Editing an antibody Fv against an ATP synthase epsilon chain

A phenylalanine stands out from one strand of this site, its ring sharing the surface with leucines, glutamines and several charged side chains. The target is the ATP synthase epsilon chain of Candidatus Aminicenantes bacterium, and the binder is an antibody Fv. However plausible, the structures and binding effects here are all computed, not measured.

Target: MRRTDRIHLRVIAPGRFVLDEEVDEVLLPGLDGQIGILPGHRPLILGLGRGELFYRRGEKQNHLSLAGGYATISPREVIVFTDGTEEKKPAAAGD

Starting Fv: VH: EVQLLESGGGLVQPGGSLRLSCAASGFTPGIYWDSWVRQAPGKGLEWVSAIIDGSDVTYYADSVKGRFTISRDNSKNTLYLQMNSLRAEDTAVYYCAKDYLADIGDTFWGQGTLVTVSS VL: DIVMTQSPDSLAVSLGERATINCKSSQSLYSSSLGKNYLAWYQQKPGQPPKLLIYWASTRASGVPDRFSGSGSGTDFTLTISSLQAEDVAVYYCQQYVNFPTTFGQGTKVEIK

Structure prediction before any mutation:
Amino acid sequence: MRRTDRIHLRVIAPGRFVLDEEVDEVLLPGLDGQIGILPGHRPLILGLGRGELFYRRGEKQNHLSLAGGYATISPREVIVFTDGTEEKKPAAAGD
Amino acid sequence: EVQLLESGGGLVQPGGSLRLSCAASGFTPGIYWDSWVRQAPGKGLEWVSAIIDGSDVTYYADSVKGRFTISRDNSKNTLYLQMNSLRAEDTAVYYCAKDYLADIGDTFWGQGTLVTVSS
Amino acid sequence: DIVMTQSPDSLAVSLGERATINCKSSQSLYSSSLGKNYLAWYQQKPGQPPKLLIYWASTRASGVPDRFSGSGSGTDFTLTISSLQAEDVAVYYCQQYVNFPTTFGQGTKVEIK
Repeated sequence: MRRTDRIHLRVIAPGRFVLDEEVDEVLLPGLDGQIGILPGHRPLILGLGRGELFYRRGEKQNHLSLAGGYATISPREVIVFTDGTEEKKPAAAGD
Repeated sequence: EVQLLESGGGLVQPGGSLRLSCAASGFTPGIYWDSWVRQAPGKGLEWVSAIIDGSDVTYYADSVKGRFTISRDNSKNTLYLQMNSLRAEDTAVYYCAKDYLADIGDTFWGQGTLVTVSS
Repeated sequence: DIVMTQSPDSLAVSLGERATINCKSSQSLYSSSLGKNYLAWYQQKPGQPPKLLIYWASTRASGVPDRFSGSGSGTDFTLTISSLQAEDVAVYYCQQYVNFPTTFGQGTKVEIK
């Protein structure tokens, strides 16, 4: 197993598992301001506001609306516990 | 080499429209904050709009909501500002800026493009 | 919106003397999670775009001379130029970047006396 320079990102809402991905970086809507997380970030517990979580793997980037909550951050892992989320929808093709 | 090049400024009558462009090159992958910041002649900096690079998440200053639209063309690595219903108070130099949100110390600005709204 | 207020509006300082610019925010910019303040200082020389000088309230951006320093926390911040040089004639702006919309102070013009 290769030593990873990635983050295991999980997002959990009440009663469901929303997201589970390996990512290069995460941007979180912290209560005190935006917080960017790269691999190796020191451990912390972060209160989250209503806002957008962004995550990137390579050149692909996605985002997810959060209804607040908190996150636990460690060097290789970010776990988000949110009160709710808006699911990302695929782009509609010619309806 | 990292570059930001604005274009599309000019003279326009009140109520008119103009589209600004900002071509970006040389940036490494990341979650960037792409923004437009304007400066009226002899005045300070006023943030106008932002988009999180690689997303459709956009933000606007109250003074421009409903009139201006920020967008990107990822295939051309180009940021746009569509300005409609222009007013005299929109007269300014418009800068594009690109911030790496994980490390604000990587901040890049274009040279600006002048928009003049006058009869 | 977080209102950023600078003082003074303009400042005339003799070469080699200290220049001090203050910035006050209408809300705290401090993050207890990071132990940092979401405050930047920009320099804008005549005819040029703004240039980042200081971020996180006190960290100098790359290539910025040691005579520039930032301090403060919460709602009160200071940019200090310890020994003013001729090339430091510019307008200086503070900026908060807690969340959108980000906002700038009104600017402080620094001139040679």

Numbering is sequential along each chain. Every round edits the incumbent, the best design so far.

Round 1 combines VH G30F/I31D with VL L34Y. VH Ile31 nestles among target Glu25, Leu27, Phe54, Tyr55, Arg56 and Gln61, its backbone hydrogen-bonded to Glu25. VH Gly30 grazes that patch, and VL Leu34 rests on target Ile35. Compared with the incumbent, the edits produce far looser predicted binding. No reliable pose emerges. Burying aspartate near a glutamate is a plausible cause, though any of the three could contribute.

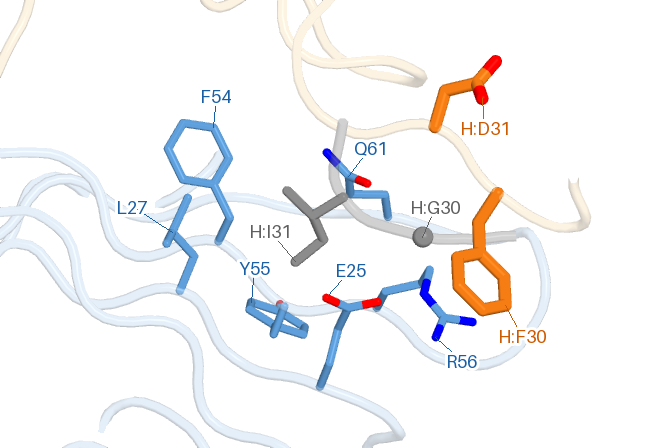
VH G30F/I31D overlaid on the incumbent's pose, with old side chains gray, new ones orange, and target residues including Glu25, Leu27 and Phe54 blue. Only one of the repeated predictions is pictured each time, with dashes for its possible hydrogen bonds; a bond that most other predictions lack is treated as absent in the text.

Round 2 makes VH I52G/G54N and VL S32N. VH Ile52 leans on target Phe54, VH Gly54 brushes target Gln61, and VL Ser32 hydrogen-bonds to target Asp32 through both backbone and side chain. For predicted binding, the set is strongly detrimental. The Fv cannot be placed confidently, perhaps because glycine leaves the ring uncovered or asparagine disturbs the serine's bonds.

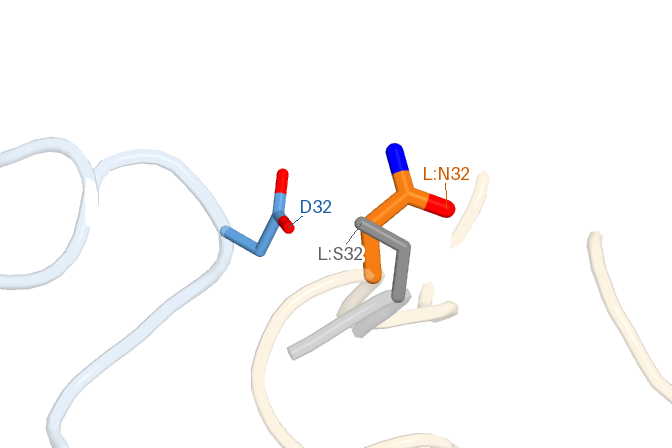
VL S32N overlaid on the incumbent's pose beside target Asp32.

Round 3 brings VH P29R/I31R and VL Y38T. VH Ile31 fills its niche, VH Pro29 skims target Arg56 and Gly58, and VL Tyr38 lies against target Gly33 and Gln34, bonding to the latter's backbone. The Fv is now expected to bind far less readily. Its position is uncertain, but arginines may clash with target Arg56, and threonine probably lacks the tyrosine's reach.

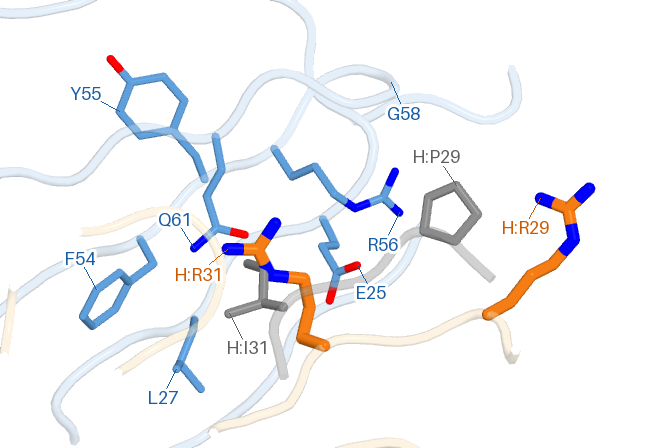
VH P29R/I31R overlaid on the incumbent's pose near target Phe54, Arg56 and Gly58.

Round 4 tries VH I52R alone, replacing the isoleucine against target Phe54. All told, the variant is predicted to bind much more weakly. There is no dependable complex to inspect, but this single edit suggests that the ring needs a compact, nonpolar neighbour.

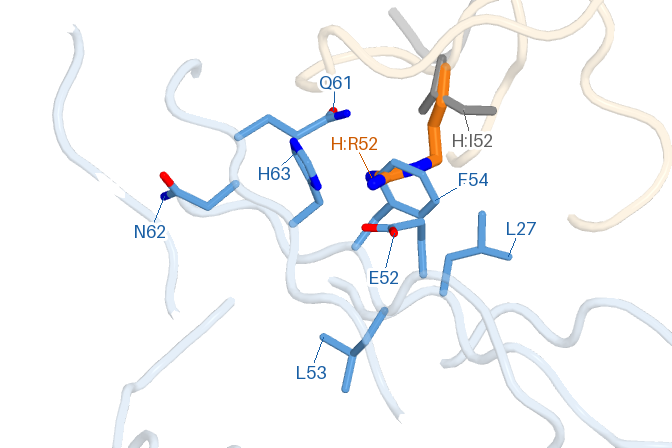
VH I52R overlaid on the incumbent's pose among target Glu52, Phe54 and His63.

Round 5 makes VL Y30L/Y38H. VL Tyr30 grazes target Asp32, while VL Tyr38 covers target Gly33 and Gln34. The pair disfavors predicted binding. The leucine keeps its light touch, but the histidine loses the tyrosine's packing and hydrogen bond, making the shorter ring the likelier cause.

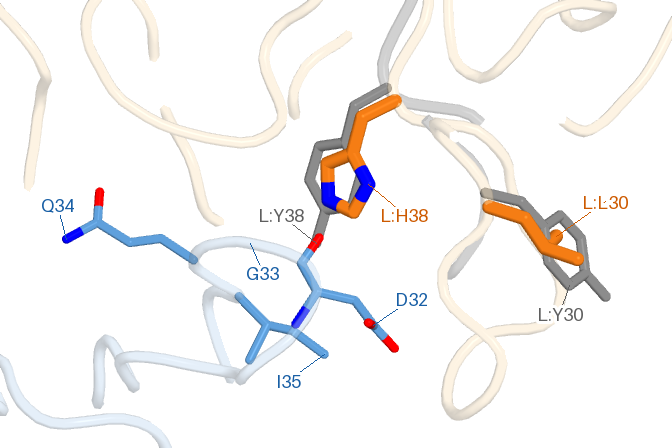
VL Y30L/Y38H beside target Asp32, Gly33 and Gln34.

Round 6 is VH D53S, at an aspartate whose backbone bonds to target Gln61. Were the Fv to take it on, the expected result would be improved binding, and it becomes the incumbent. Serine keeps the same bond, so the contacts do not explain the gain. Shedding negative charge near the target's acidic residues may help.

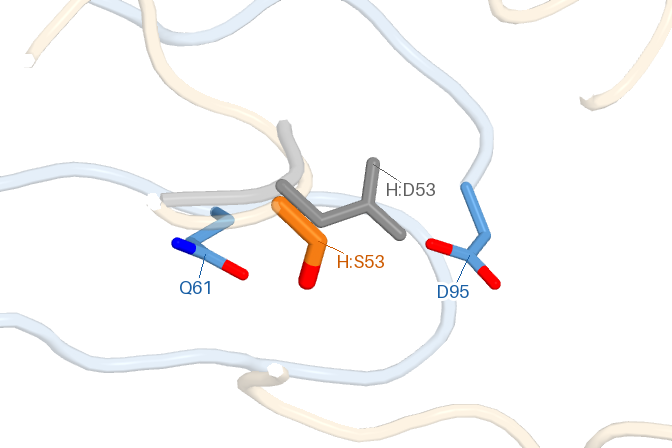
VH D53S with target Gln61 and Asp95.

Round 7 makes VH G30N/I31A/Y32W, changing the nestled isoleucine, the glycine at the edge of its patch, and a tyrosine with no steady target contact. Against the incumbent, computed binding is far looser. No convincing pose survives. Alanine probably underfills the niche, although this position never changes alone.

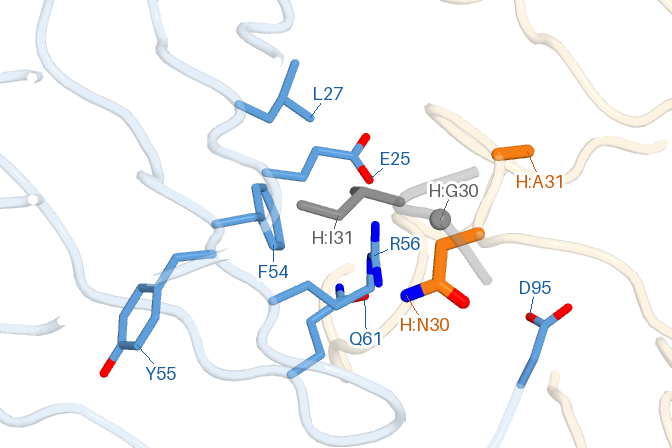
VH G30N/I31A overlaid on the incumbent's pose near target Glu25, Leu27 and Phe54.

Round 8 tries VL Y30F/S33A. VL Tyr30 brushes target Asp32, and in this incumbent VL Ser33 only skims target Asp32, Arg42 and Ile45 through Gly47. For modelled binding the pair is beneficial, and both edits are carried forward. Phenylalanine still brushes Asp32, while alanine makes a backbone hydrogen bond to Arg42, as serine did in the starting design. VL Ser31 loses its packing against Asp32. The loop may simply sit better, but neither edit can be credited separately.

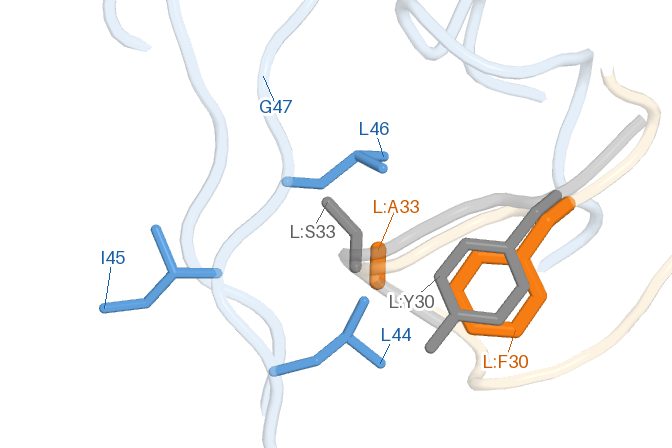
VL Y30F/S33A with target Leu44, Ile45, Leu46 and Gly47.

Round 9 introduces VH G54K where glycine just reaches target Gln61. The Fv is predicted to bind about as before, so the incumbent stays. Lysine forms a salt bridge and a hydrogen bond with target Glu59 and lies along Gln61, which also gains a bond from VH Ser53. The cost of desolvating and ordering a lysine may cancel these additions.

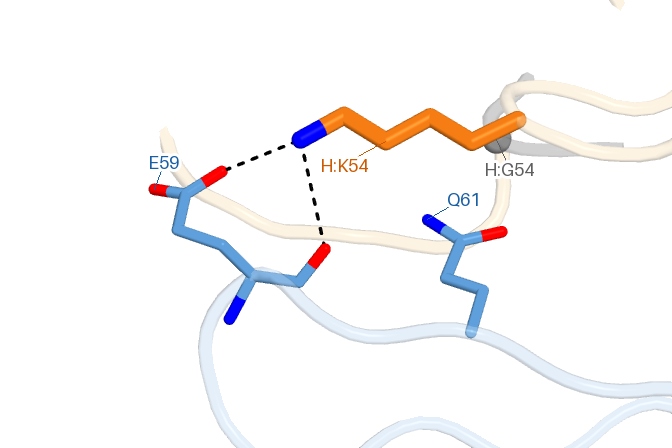
VH G54K beside target Glu59 and Gln61.

Round 10 is VL Y38W, replacing a tyrosine that now bonds to the backbones of both target Gly33 and Gln34 as it rests on them. Overall, the variant binds much more weakly in the prediction. Tryptophan spreads across target Asp32 through Ile35 and bonds to the Asp32 backbone, and VL Ser31 also gains a bond to Asp32. Like histidine, however, it loses the original bonds, suggesting that hydroxyl placement matters more than area covered.

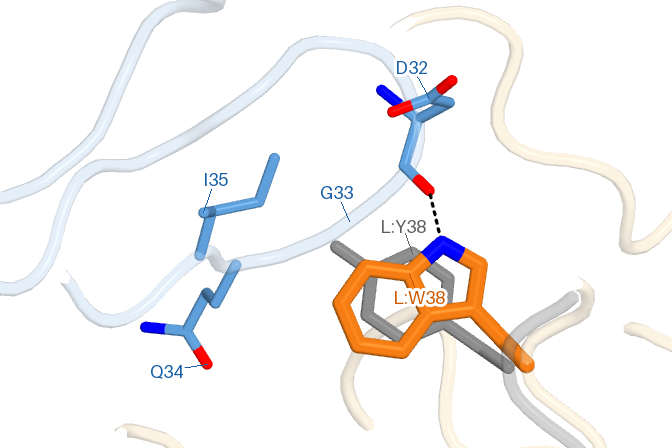
VL Y38W against target Asp32, Gly33, Gln34 and Ile35.

Round 11 makes VH V57H, at a valine tucked against target Glu52, Phe54 and His63. The edit strongly disfavors predicted binding. Histidine retains all three neighbours and adds a hydrogen bond to Glu52, so the contacts offer no explanation. A larger, polar ring may be costly to bury beside Phe54.

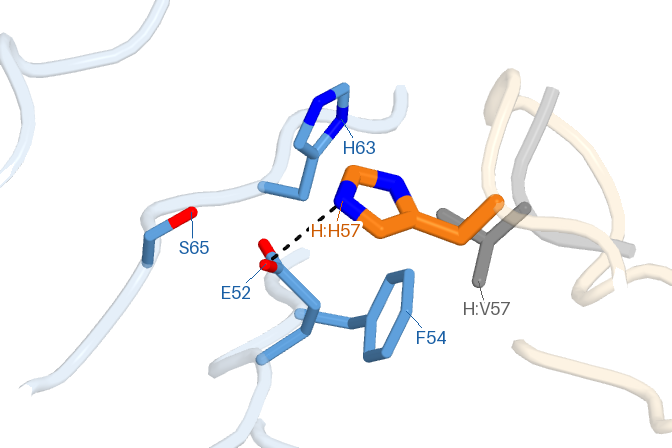
VH V57H among target Glu52, Phe54 and His63.

Round 12 tries VH S53H/L101D. VH Ser53 here touches target Gln61 lightly, and VH Leu101 presses against target Gln34 and Ile35. Adopting both would bring a large predicted loss of binding. No pose can be trusted. Putting charge into the leucine's packed position seems unfavorable, but the histidine may share the blame.

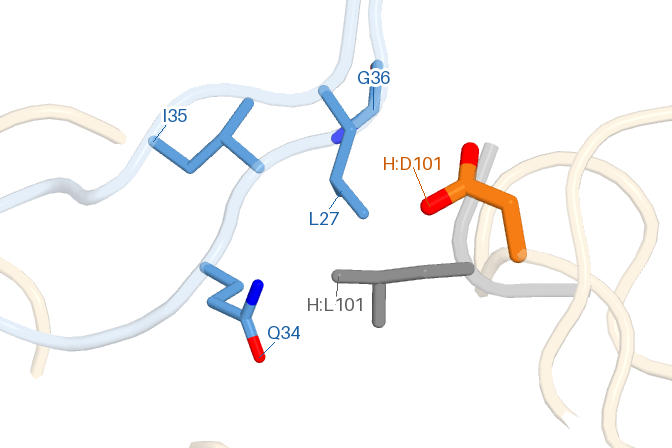
VH L101D overlaid on the incumbent's pose near target Leu27, Gln34 and Ile35.

Round 13 combines VH I104P with VL K36L/F100Y. VL Phe100 grazes target Gln34, and the other two have no lasting target contact. Relative to the incumbent, the set produces tighter predicted binding, and all three are kept. Their contacts stay as they were, while VH Ser55 stops packing against target Phe54. The gain is unexplained, though better support for the loops is conceivable.

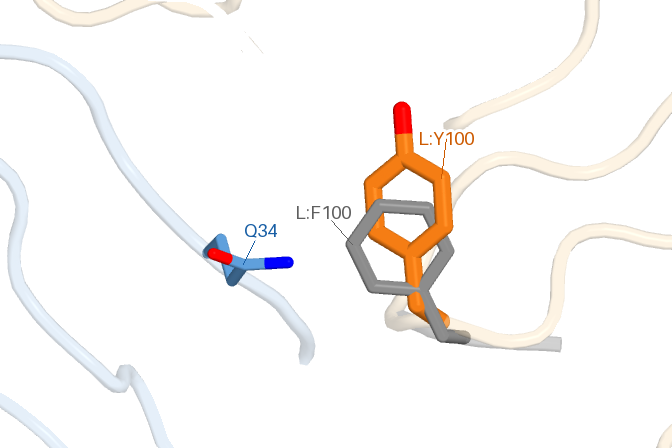
VL F100Y beside target Gln34.

Round 14 pairs VH A102I with VL L34I. VH Ala102 fits against target Gly36 and Leu38, while VL Leu34 rests on target Ile35 and bonds through its backbone to target Arg42. For computed binding, the pair is detrimental. VH Ile102 also reaches target Glu25, and VH Pro29 settles on target Arg56. But the bond from VL position 34 disappears, along with those from VL Ser32 to target Asp32 and the packing of VH Leu101 on target Gln34. Either branched side chain could be nudging the loops out of register.

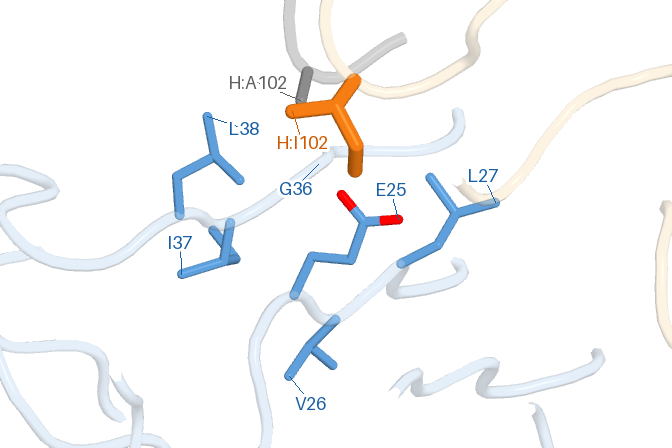
VH A102I among target Glu25, Gly36 and Leu38.

Round 15 makes VL G35Q/V98K/T102Y. Only VL Val98 has a steady contact, a backbone-to-backbone hydrogen bond with target Gln34. The Fv is expected to bind much as before, and the incumbent stands. That bond goes, the lysine lies against target Asp32, the tyrosine brushes Gln34, and the glutamine makes no steady contact. Small gains and losses may balance.

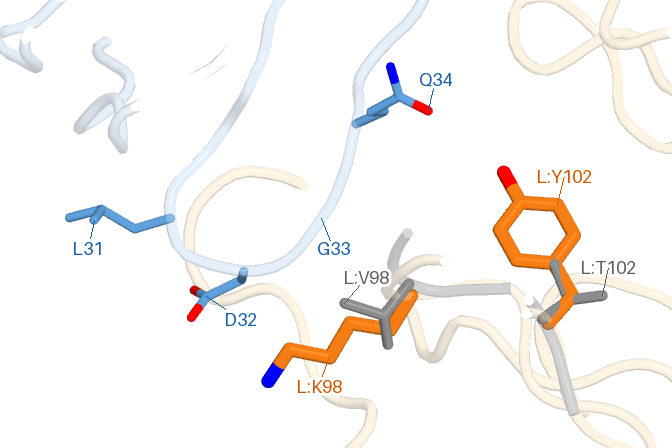
VL V98K/T102Y near target Asp32, Gly33 and Gln34.

The best design comes from round 13. It carries VH D53S/I104P and VL Y30F/S33A/K36L/F100Y, has a confidently modelled interface, and is predicted to bind far better than the start.

Final Fv: VH: EVQLLESGGGLVQPGGSLRLSCAASGFTPGIYWDSWVRQAPGKGLEWVSAIISGSDVTYYADSVKGRFTISRDNSKNTLYLQMNSLRAEDTAVYYCAKDYLADPGDTFWGQGTLVTVSS VL: DIVMTQSPDSLAVSLGERATINCKSSQSLFSSALGLNYLAWYQQKPGQPPKLLIYWASTRASGVPDRFSGSGSGTDFTLTISSLQAEDVAVYYCQQYVNYPTTFGQGTKVEIK

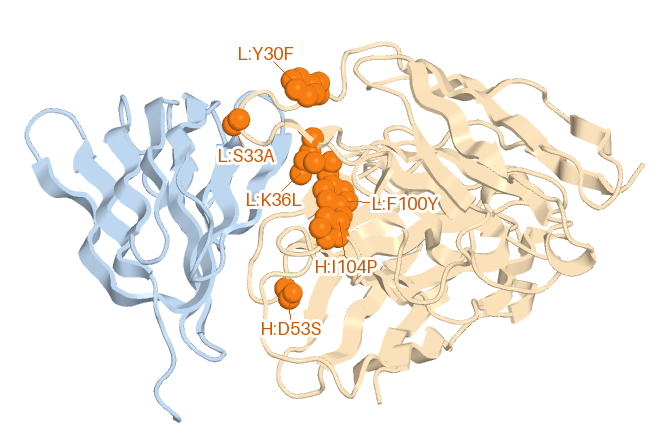
The final complex, with the target pale blue, the Fv pale orange and side chains that differ from the start as orange spheres.

The predictions favor compact aliphatic side chains around target Phe54: VH Ile52, VH Val57 and, on less direct evidence, VH Ile31. Nearby, they favor keeping nonpolar VH Leu101 and small VH Ala102 against target Leu27, Gln34, Gly36 and Leu38.

Along target Asp32 to Ile35, they favor precisely placed hydrogen bonds from VL Tyr38 and Ser32, with VL Leu34 supplying packing and the backbones of VL Ala33 and Leu34 holding target Arg42. Unedited polar contacts complete the model: VH Trp33 to target Gln34, VH Tyr100 to target Glu25, and VH Asp56 to target His63 and Lys88.

The predictions argue against charge or substantial size changes at the packed positions, and against assuming that extra contacts mean tighter binding. They favor preserving that core and editing its margins, where the gains in this run arise.